# Mutating a nanobody against a Streptomyces PqqD family protein

A loop tyrosine, flanked by glutamate and glycine, marks the binding site on this HPr-rel-A system PqqD family protein from Streptomyces. The binder is a 125-residue nanobody.

Target sequence: MTLRLHDHVSTTETEYGVVALDQRTGRYWQLTASAAVVVTALARGATAEEAAKALTDRYDVDAERARGDVEALIGSLRSAGLVAR

Starting nanobody: QVQLQESGGGLVQPGGSLRLSCAASGFTFSSYDMSWVRQAPGEGREWVSYITGGGGKTYYADSVKGRFTIARDNVKNTLYLLMDSLKSDDTAVYYCARYPIGGISPWMSDPNAVWGQGTQVTVSS

Predicted structure:
Amino acid sequence: MTLRLHDHVSTTETEYGVVALDQRTGRYWQLTASAAVVVTALARGATAEEAAKALTDRYDVDAERARGDVEALIGSLRSAGLVAR
Amino acid sequence: QVQLQESGGGLVQPGGSLRLSCAASGFTFSSYDMSWVRQAPGEGREWVSYITGGGGKTYYADSVKGRFTIARDNVKNTLYLLMDSLKSDDTAVYYCARYPIGGISPWMSDPNAVWGQGTQVTVSS
Repeated sequence: MTLRLHDHVSTTETEYGVVALDQRTGRYWQLTASAAVVVTALARGATAEEAAKALTDRYDVDAERARGDVEALIGSLRSAGLVAR
Repeated sequence: QVQLQESGGGLVQPGGSLRLSCAASGFTFSSYDMSWVRQAPGEGREWVSYITGGGGKTYYADSVKGRFTIARDNVKNTLYLLMDSLKSDDTAVYYCARYPIGGISPWMSDPNAVWGQGTQVTVSS
């Protein structure tokens, strides 16, 4: 599964944290460091499995939990309207 | 079982200093981003400061920038908030919070954040 963020969505570091910004609406979401790892991987064309491996390589989570975390994050991004159709 | 326990609060004069601690157990502390959040009497919760799991990035609310320092000791599994130049407006219960892996939300509204019990800080002349 390949995730694409909308062209009007960007990620950037601010004085208040790393954020995903929807430039169309002005809404933003703060990302944990691990969320930023996943979003970066998916935006570059990684599969959900590859993004989960990025988590298991960096954090103390097993593969099944990492996959669940990635899928939950994708769901959150979709609910926020950040994923292109 | 995940546990967070804050300590170090107390009564202090304006201009004074305190160091808050948050002892963590039941999880791999260094994997998780953490924050301090405070709640003054009759007010909503206010995010104060944030630190990444490895400690390499720190962030502060404008109201505390330059006066407060967040730090963590990943060997002792302890989060700290060093508070200098305290003002009466800093009076609040201070909570530490742990965010989930992959968390994306306004810090206060993540339903999977884990919170401590809080420690009272009172700044009074």

All structures and outcomes here are a model's predictions, unverified by experiment. Numbering is sequential along each chain, not by antibody convention. Mutations always belong to the binder, and each trial modifies and is compared with the working design, the best so far.

## Trial 1: T28Q, Y50H

Q: What do glutamine in CDR1 and histidine in CDR2 do?

A: The pair underperforms in silico. Binder T28 originally rests against target D60, while binder Y50 only grazes the target. The variant has no reliable pose, leaving the cause unclear.

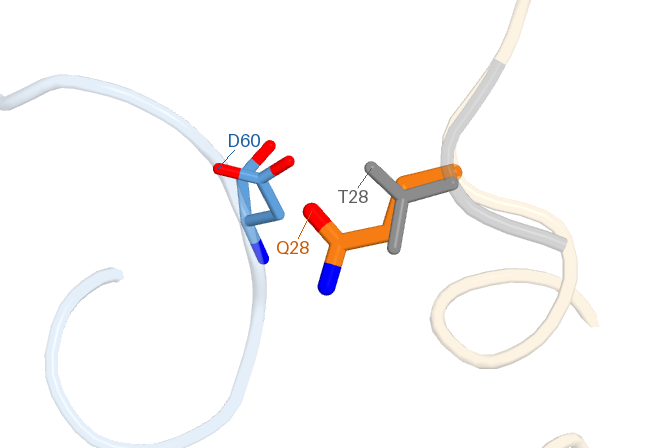
T28Q overlaid on the earlier pose near target D60, with the old side chain gray, the new orange and the target blue. Only one of the repeated predictions is pictured each time, with dashes for its possible hydrogen bonds; the text follows the consensus of the predictions, so the two can differ.

## Trial 2: K57R, I101A, W107H

Q: How does arginine fare alongside two smaller CDR3 residues?

A: Computed binding goes down. Arginine keeps the charge that pairs with target E13, but the other mutations shrink side chains touching target L55 and L31. The new contacts are uncertain.

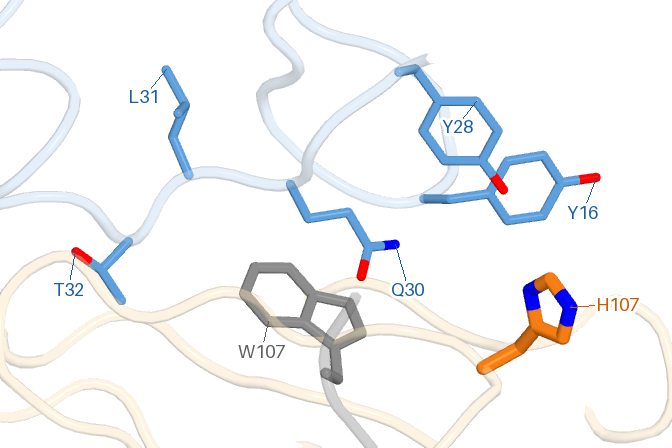
W107H overlaid on the earlier pose near target Q30 and L31.

## Trial 3: S31V, Y59H

Q: What if two hydroxyl groups go?

A: The predicted effect is negative. Binder S31 hydrogen-bonds to the target's D60 backbone, and binder Y59 to target E13. Either bond may suffer, though the variant cannot be placed confidently.

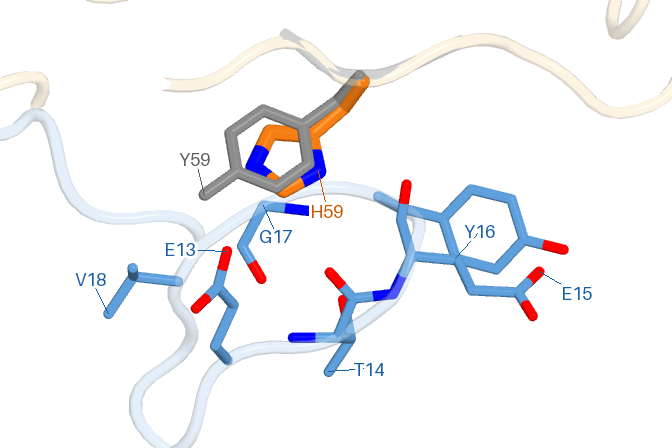
Y59H overlaid on the earlier pose near target E13 and Y16.

## Trial 4: Y59F, Y99R

Q: Can phenylalanine and arginine replace two tyrosines?

A: Together they are expected to reduce affinity. Phenylalanine lacks the hydroxyl that bonds to target E13, and arginine replaces a ring lying against target T32. No dependable pose separates these explanations.

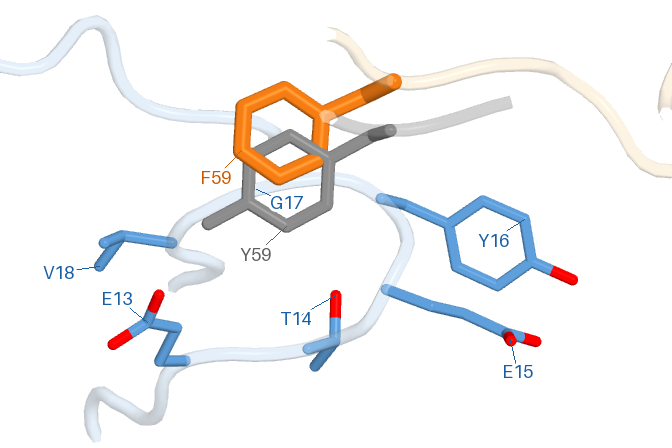
Y59F near target E13 and Y16.

## Trial 5: T52E, K57R, P111L

Q: What follows from two CDR2 mutations and a proline replacement?

A: This variant outperforms in silico and becomes the working design. Binder R57 keeps the salt bridge to target E13 and adds packing against it, a possible source of the gain. Binder E52 touches target A33 as threonine does, and position 111 makes no lasting contact either way.

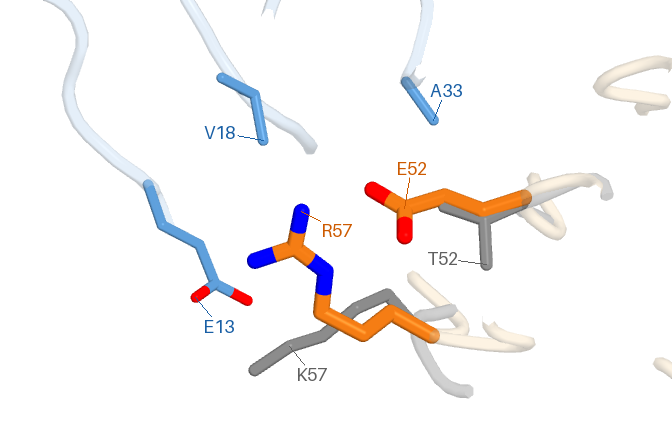
K57R and T52E near target E13 and A33.

## Trial 6: E52F, G53M, L111S

Q: How does a more hydrophobic CDR2 combine with serine at 111?

A: Computed binding falls sharply. Binder E52 and G53 sit by target A33, where added bulk might crowd the interface, but the new pose is unresolved.

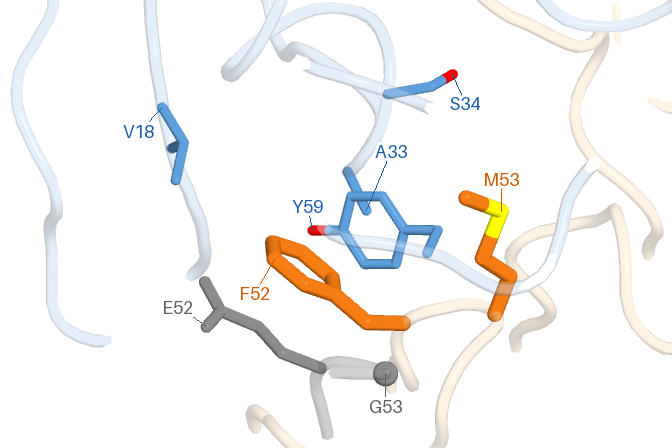
E52F and G53M near target A33 and S34.

## Trial 7: Y59W, W107I

Q: What if CDR2 gains a tryptophan and CDR3 gives one up?

A: The exchange is predicted to destabilize the complex. Binder position 59 loses its hydrogen bond to target E13 and its packing along target E15, Y16 and G17, touching target A33 instead. Binder position 107 loses contact with target Y16, V19 and Y28. New CDR1 hydrogen bonds apparently fail to compensate.

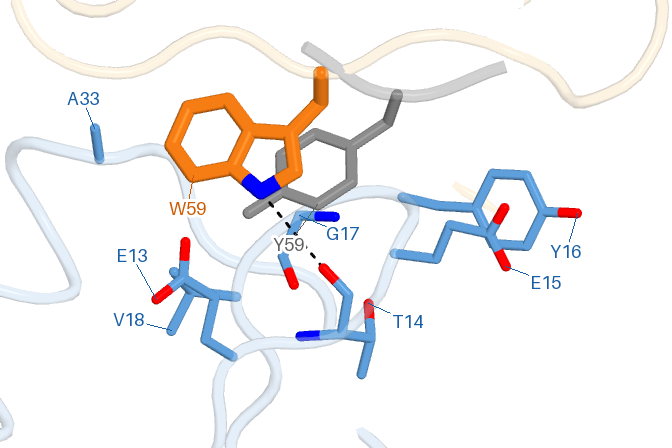
Y59W with target E13, Y16 and A33.

## Trial 8: T28K, I101N, G103T

Q: How do lysine, asparagine and threonine perform here?

A: They underperform badly in silico, with no trustworthy pose. Binder T28 bonds to target D60, and binder I101 makes only light contact. Binder G103 bonds to target T32 through its backbone, a close approach that branched threonine could obstruct.

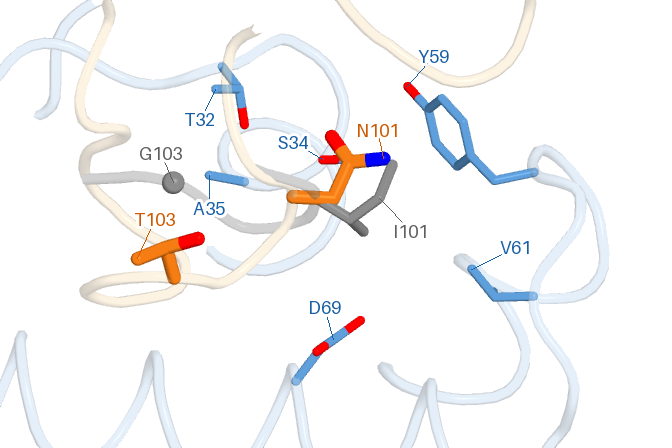
G103T and I101N overlaid on the earlier pose near target T32 and S34.

## Trial 9: S31T, G54A, S105N

Q: What happens when three small residues grow slightly?

A: The predicted effect is strongly negative. Beforehand, binder S31 and S105 bond to the target backbone at D60 and Q30, while binder G54 has no stable partner. These contacts do not explain so large a loss.

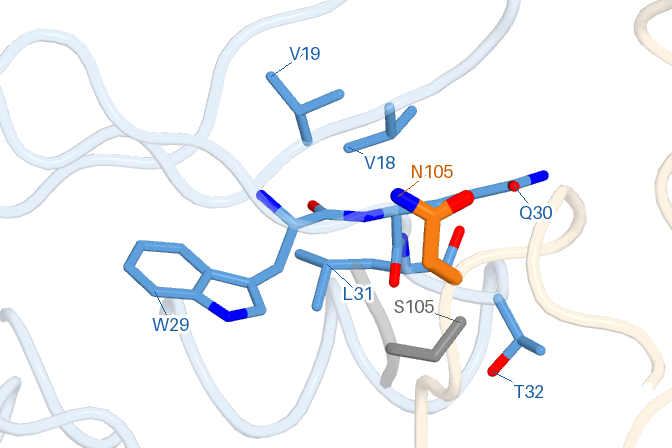
S105N overlaid on the earlier pose near target Q30.

## Trial 10: Y59L, G103L, I104T

Q: What comes of two leucines and a threonine?

A: Expected affinity drops steeply. Binder I104 nestles against target W29, L31 and L73, a hydrophobic patch that threonine probably suits less well. Bonds to target E13 and T32 are also at risk, though the geometry is uncertain.

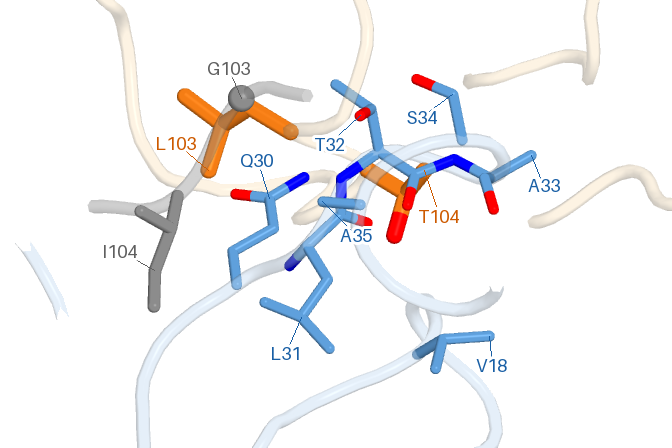
I104T and G103L overlaid on the earlier pose near target L31 and T32.

## Trial 11: S31I, D33A, G102M

Q: How do three nonpolar replacements fare?

A: They are predicted to destabilize the complex greatly. Binder S31 and D33 bond to the target backbone at D60 and A33, which nonpolar side chains cannot do. Without a clear pose, methionine's effect near target S34 is unknown.

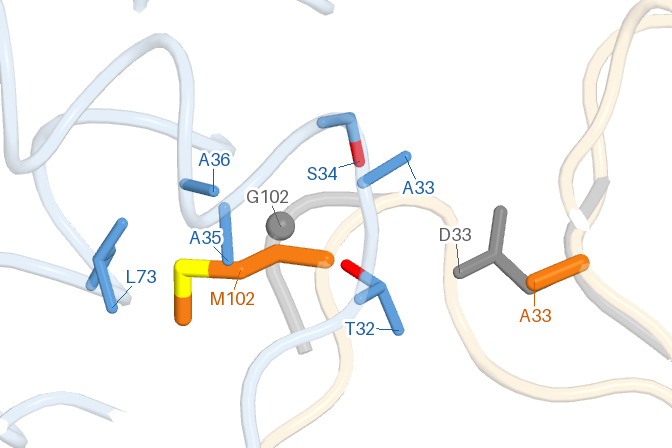
G102M and D33A overlaid on the earlier pose near target A33 and S34.

## Trial 12: G53D, R57K, Y59R

Q: What does rearranging CDR2's charges do?

A: Computed binding plunges, and no firm pose emerges. Lysine can still pair with target E13, so losing the ring against target Y16, or adding an acid near target A33, seems a likelier cause.

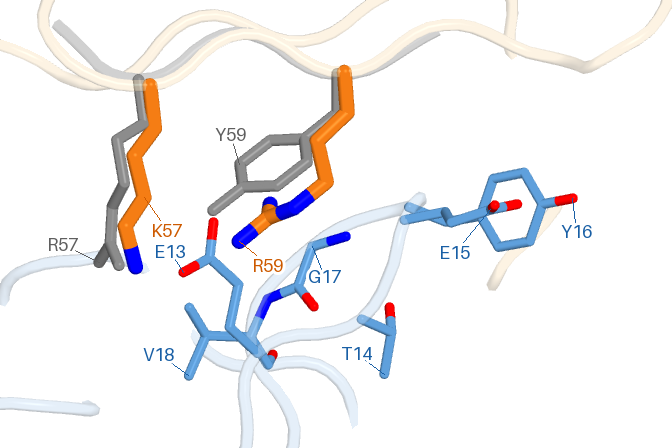
Y59R and R57K overlaid on the earlier pose near target E13 and Y16.

## Trial 13: Y50T, Y99F, G102D

Q: What if two tyrosines change and CDR3 gains an acid?

A: The variant underperforms by a wide margin in silico. Both tyrosines merely brush the target, while the binder's G102 backbone bonds to target S34. Aspartate might be repelled by target D69, but its placement is uncertain.

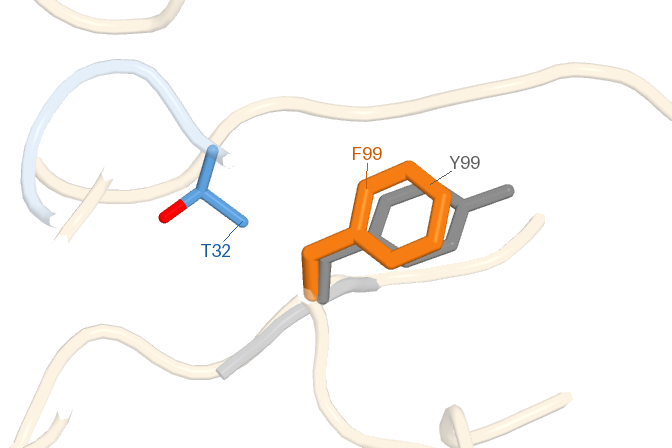
Y99F overlaid on the earlier pose near target T32.

## Trial 14: D33S, E52R, I104E

Q: How does a charge change in every CDR play out?

A: It is expected to reduce affinity substantially. Burying glutamate against target L31 and L73 would probably be costly, and the other mutations both alter partners of target A33. No convincing pose remains.

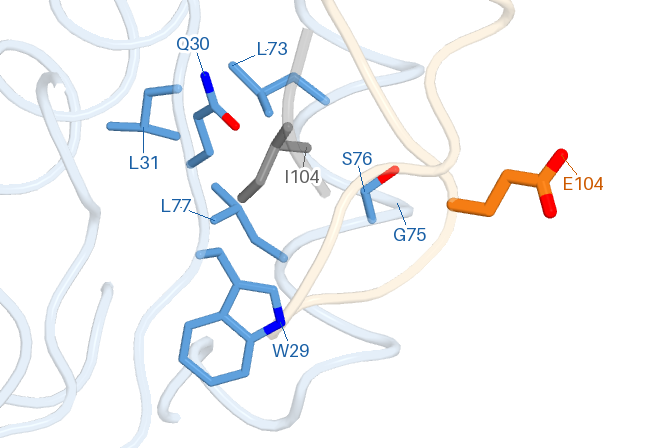
I104E overlaid on the earlier pose near target W29, L31 and L73.

## Trial 15: Y59R, G103Y, L111F

Q: What do an arginine and two new rings bring?

A: A large negative effect is predicted. Binder Y59's ring no longer covers the target's Y16 loop, and tyrosine at 103 may disrupt backbone pairing with target T32. The pose is too uncertain to confirm a cause.

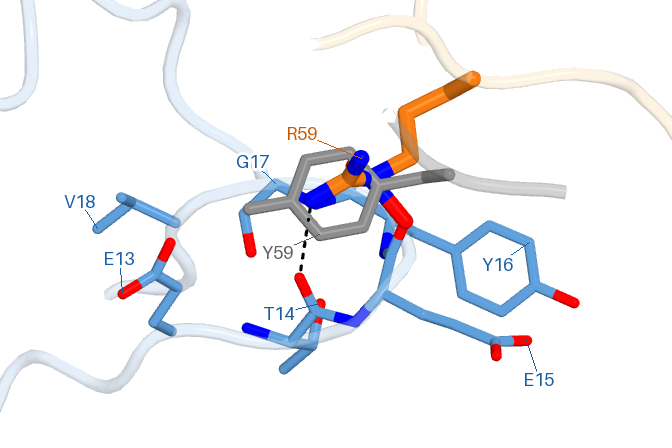
Y59R near target E13 and Y16.

## Trial 16: Y32W, E52W

Q: How does the interface respond to two tryptophans?

A: Computed binding goes far down. Binder Y32 skims target R65, and binder E52 lies against target A33. The larger rings may not fit, although neither can be positioned reliably.

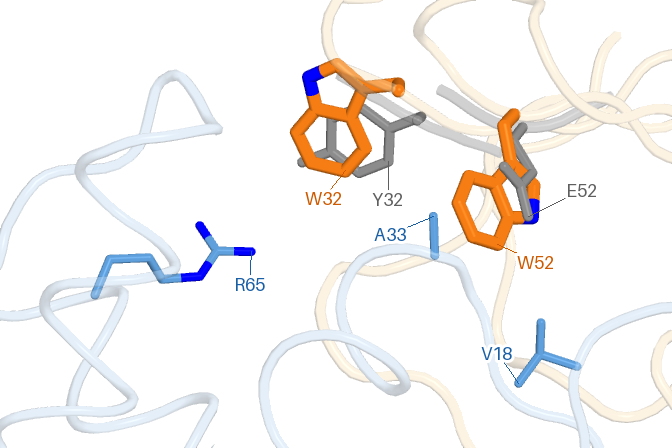
E52W and Y32W with target A33 and R65.

## Trial 17: S31R, G103P

Q: What do arginine and proline do in place of small residues?

A: Marked destabilization is predicted, without a settled pose. Proline lacks a backbone NH and restricts the loop, which could break the pairing with target T32. Arginine may also disturb the bond to target D60.

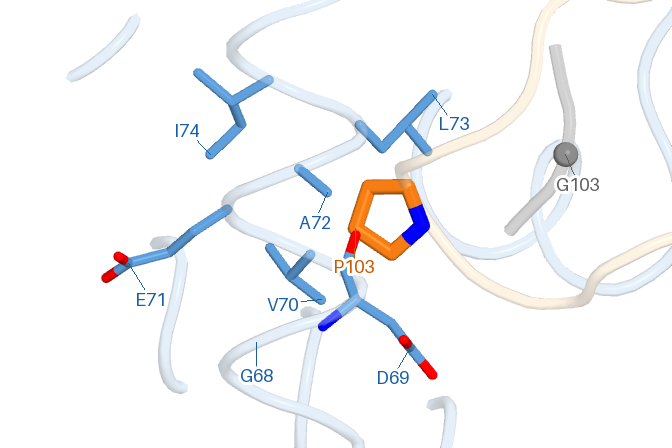
G103P overlaid on the earlier pose, with target D69 and L73.

## Trial 18: S31P, R57Y, Y59L

Q: What if three polar contact residues change together?

A: The predicted effect is heavily negative. The mutations remove the charge and hydroxyl that engage target E13, plus the serine bonded to target D60. Those losses plausibly matter, but the new arrangement is unclear.

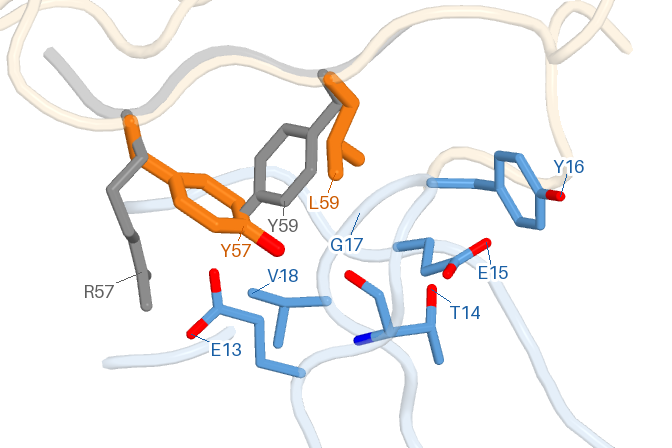
Y59L and R57Y overlaid on the earlier pose near target E13 and Y16.

## Trial 19: G102I, W107H

Q: What happens when one CDR3 residue grows and another shrinks?

A: The pair is expected to enhance affinity greatly, and both mutations are kept. Where glycine offers a backbone bond to target S34, binder I102 packs against target S34, A35, L55, D69 and L73. The binder's I101 backbone gains bonds to target T32 and S34.

Binder H107 gives up tryptophan's packing against target Y16, V19 and Y28, and binder R57 loses its packing against target E13 but keeps the salt bridge. Isoleucine covering a partly hydrophobic helical surface is therefore the likelier explanation, though neither mutation is tested alone.

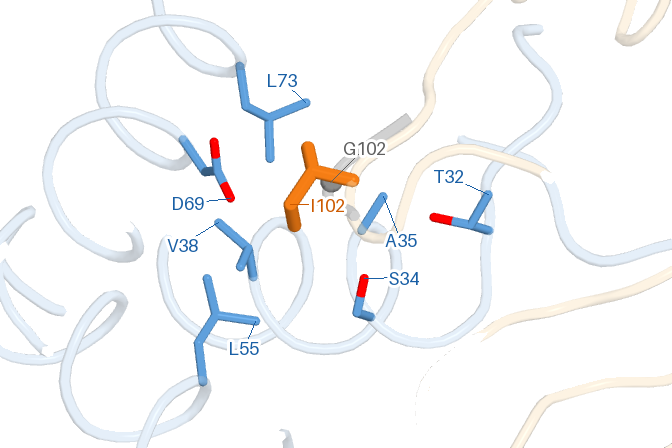
G102I near target S34, A35, L55, D69 and L73.

## The final design

The best design overall carries T52E, K57R, G102I, W107H and P111L. It far outperforms the start in silico, and its interface is predicted with moderate confidence.

Final sequence: QVQLQESGGGLVQPGGSLRLSCAASGFTFSSYDMSWVRQAPGEGREWVSYIEGGGGRTYYADSVKGRFTIARDNVKNTLYLLMDSLKSDDTAVYYCARYPIIGISPHMSDLNAVWGQGTQVTVSS

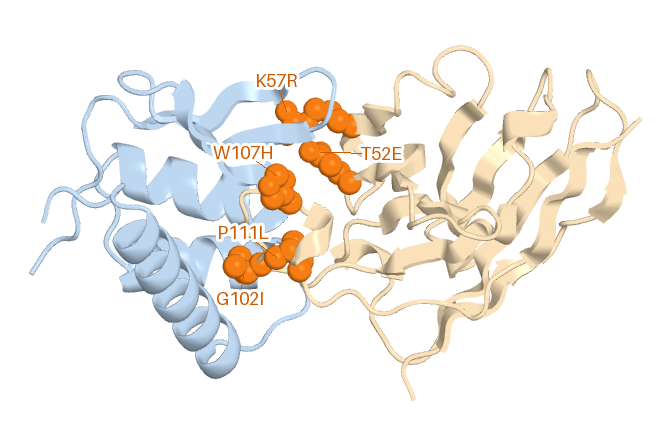
The final complex, with the target pale blue, the binder pale orange and side chains differing from the start as orange spheres.

## What this target wants from a binder

The predictions favor a CDR3 that combines hydrophobic packing with backbone hydrogen bonds. Binder I102 meets target L55 and L73, and binder I104 meets target W29, L31, L73 and L77. Between them, binder G103 pairs with the target's T32 backbone, supported by backbone bonds from binder positions 101, 105 and 108.

Around this core, they favor polar partners: binder Y59 and a positive residue at 57 for target E13, small hydroxyl side chains at binder 28 and 31 for target D60, and binder D33 for the target's A33 backbone. In the binder's framework, W47 and D62 meet target Y16, and K65 pairs with target E15.

The predictions disfavor variants that replace binder Y59, S31 or G103, make position 104 polar, or put a large ring at 52. These preferences are inferred from combined mutations: K57R and W107H both appear in an underperforming variant and in the final design, so a poor combination does not rule out each of its parts.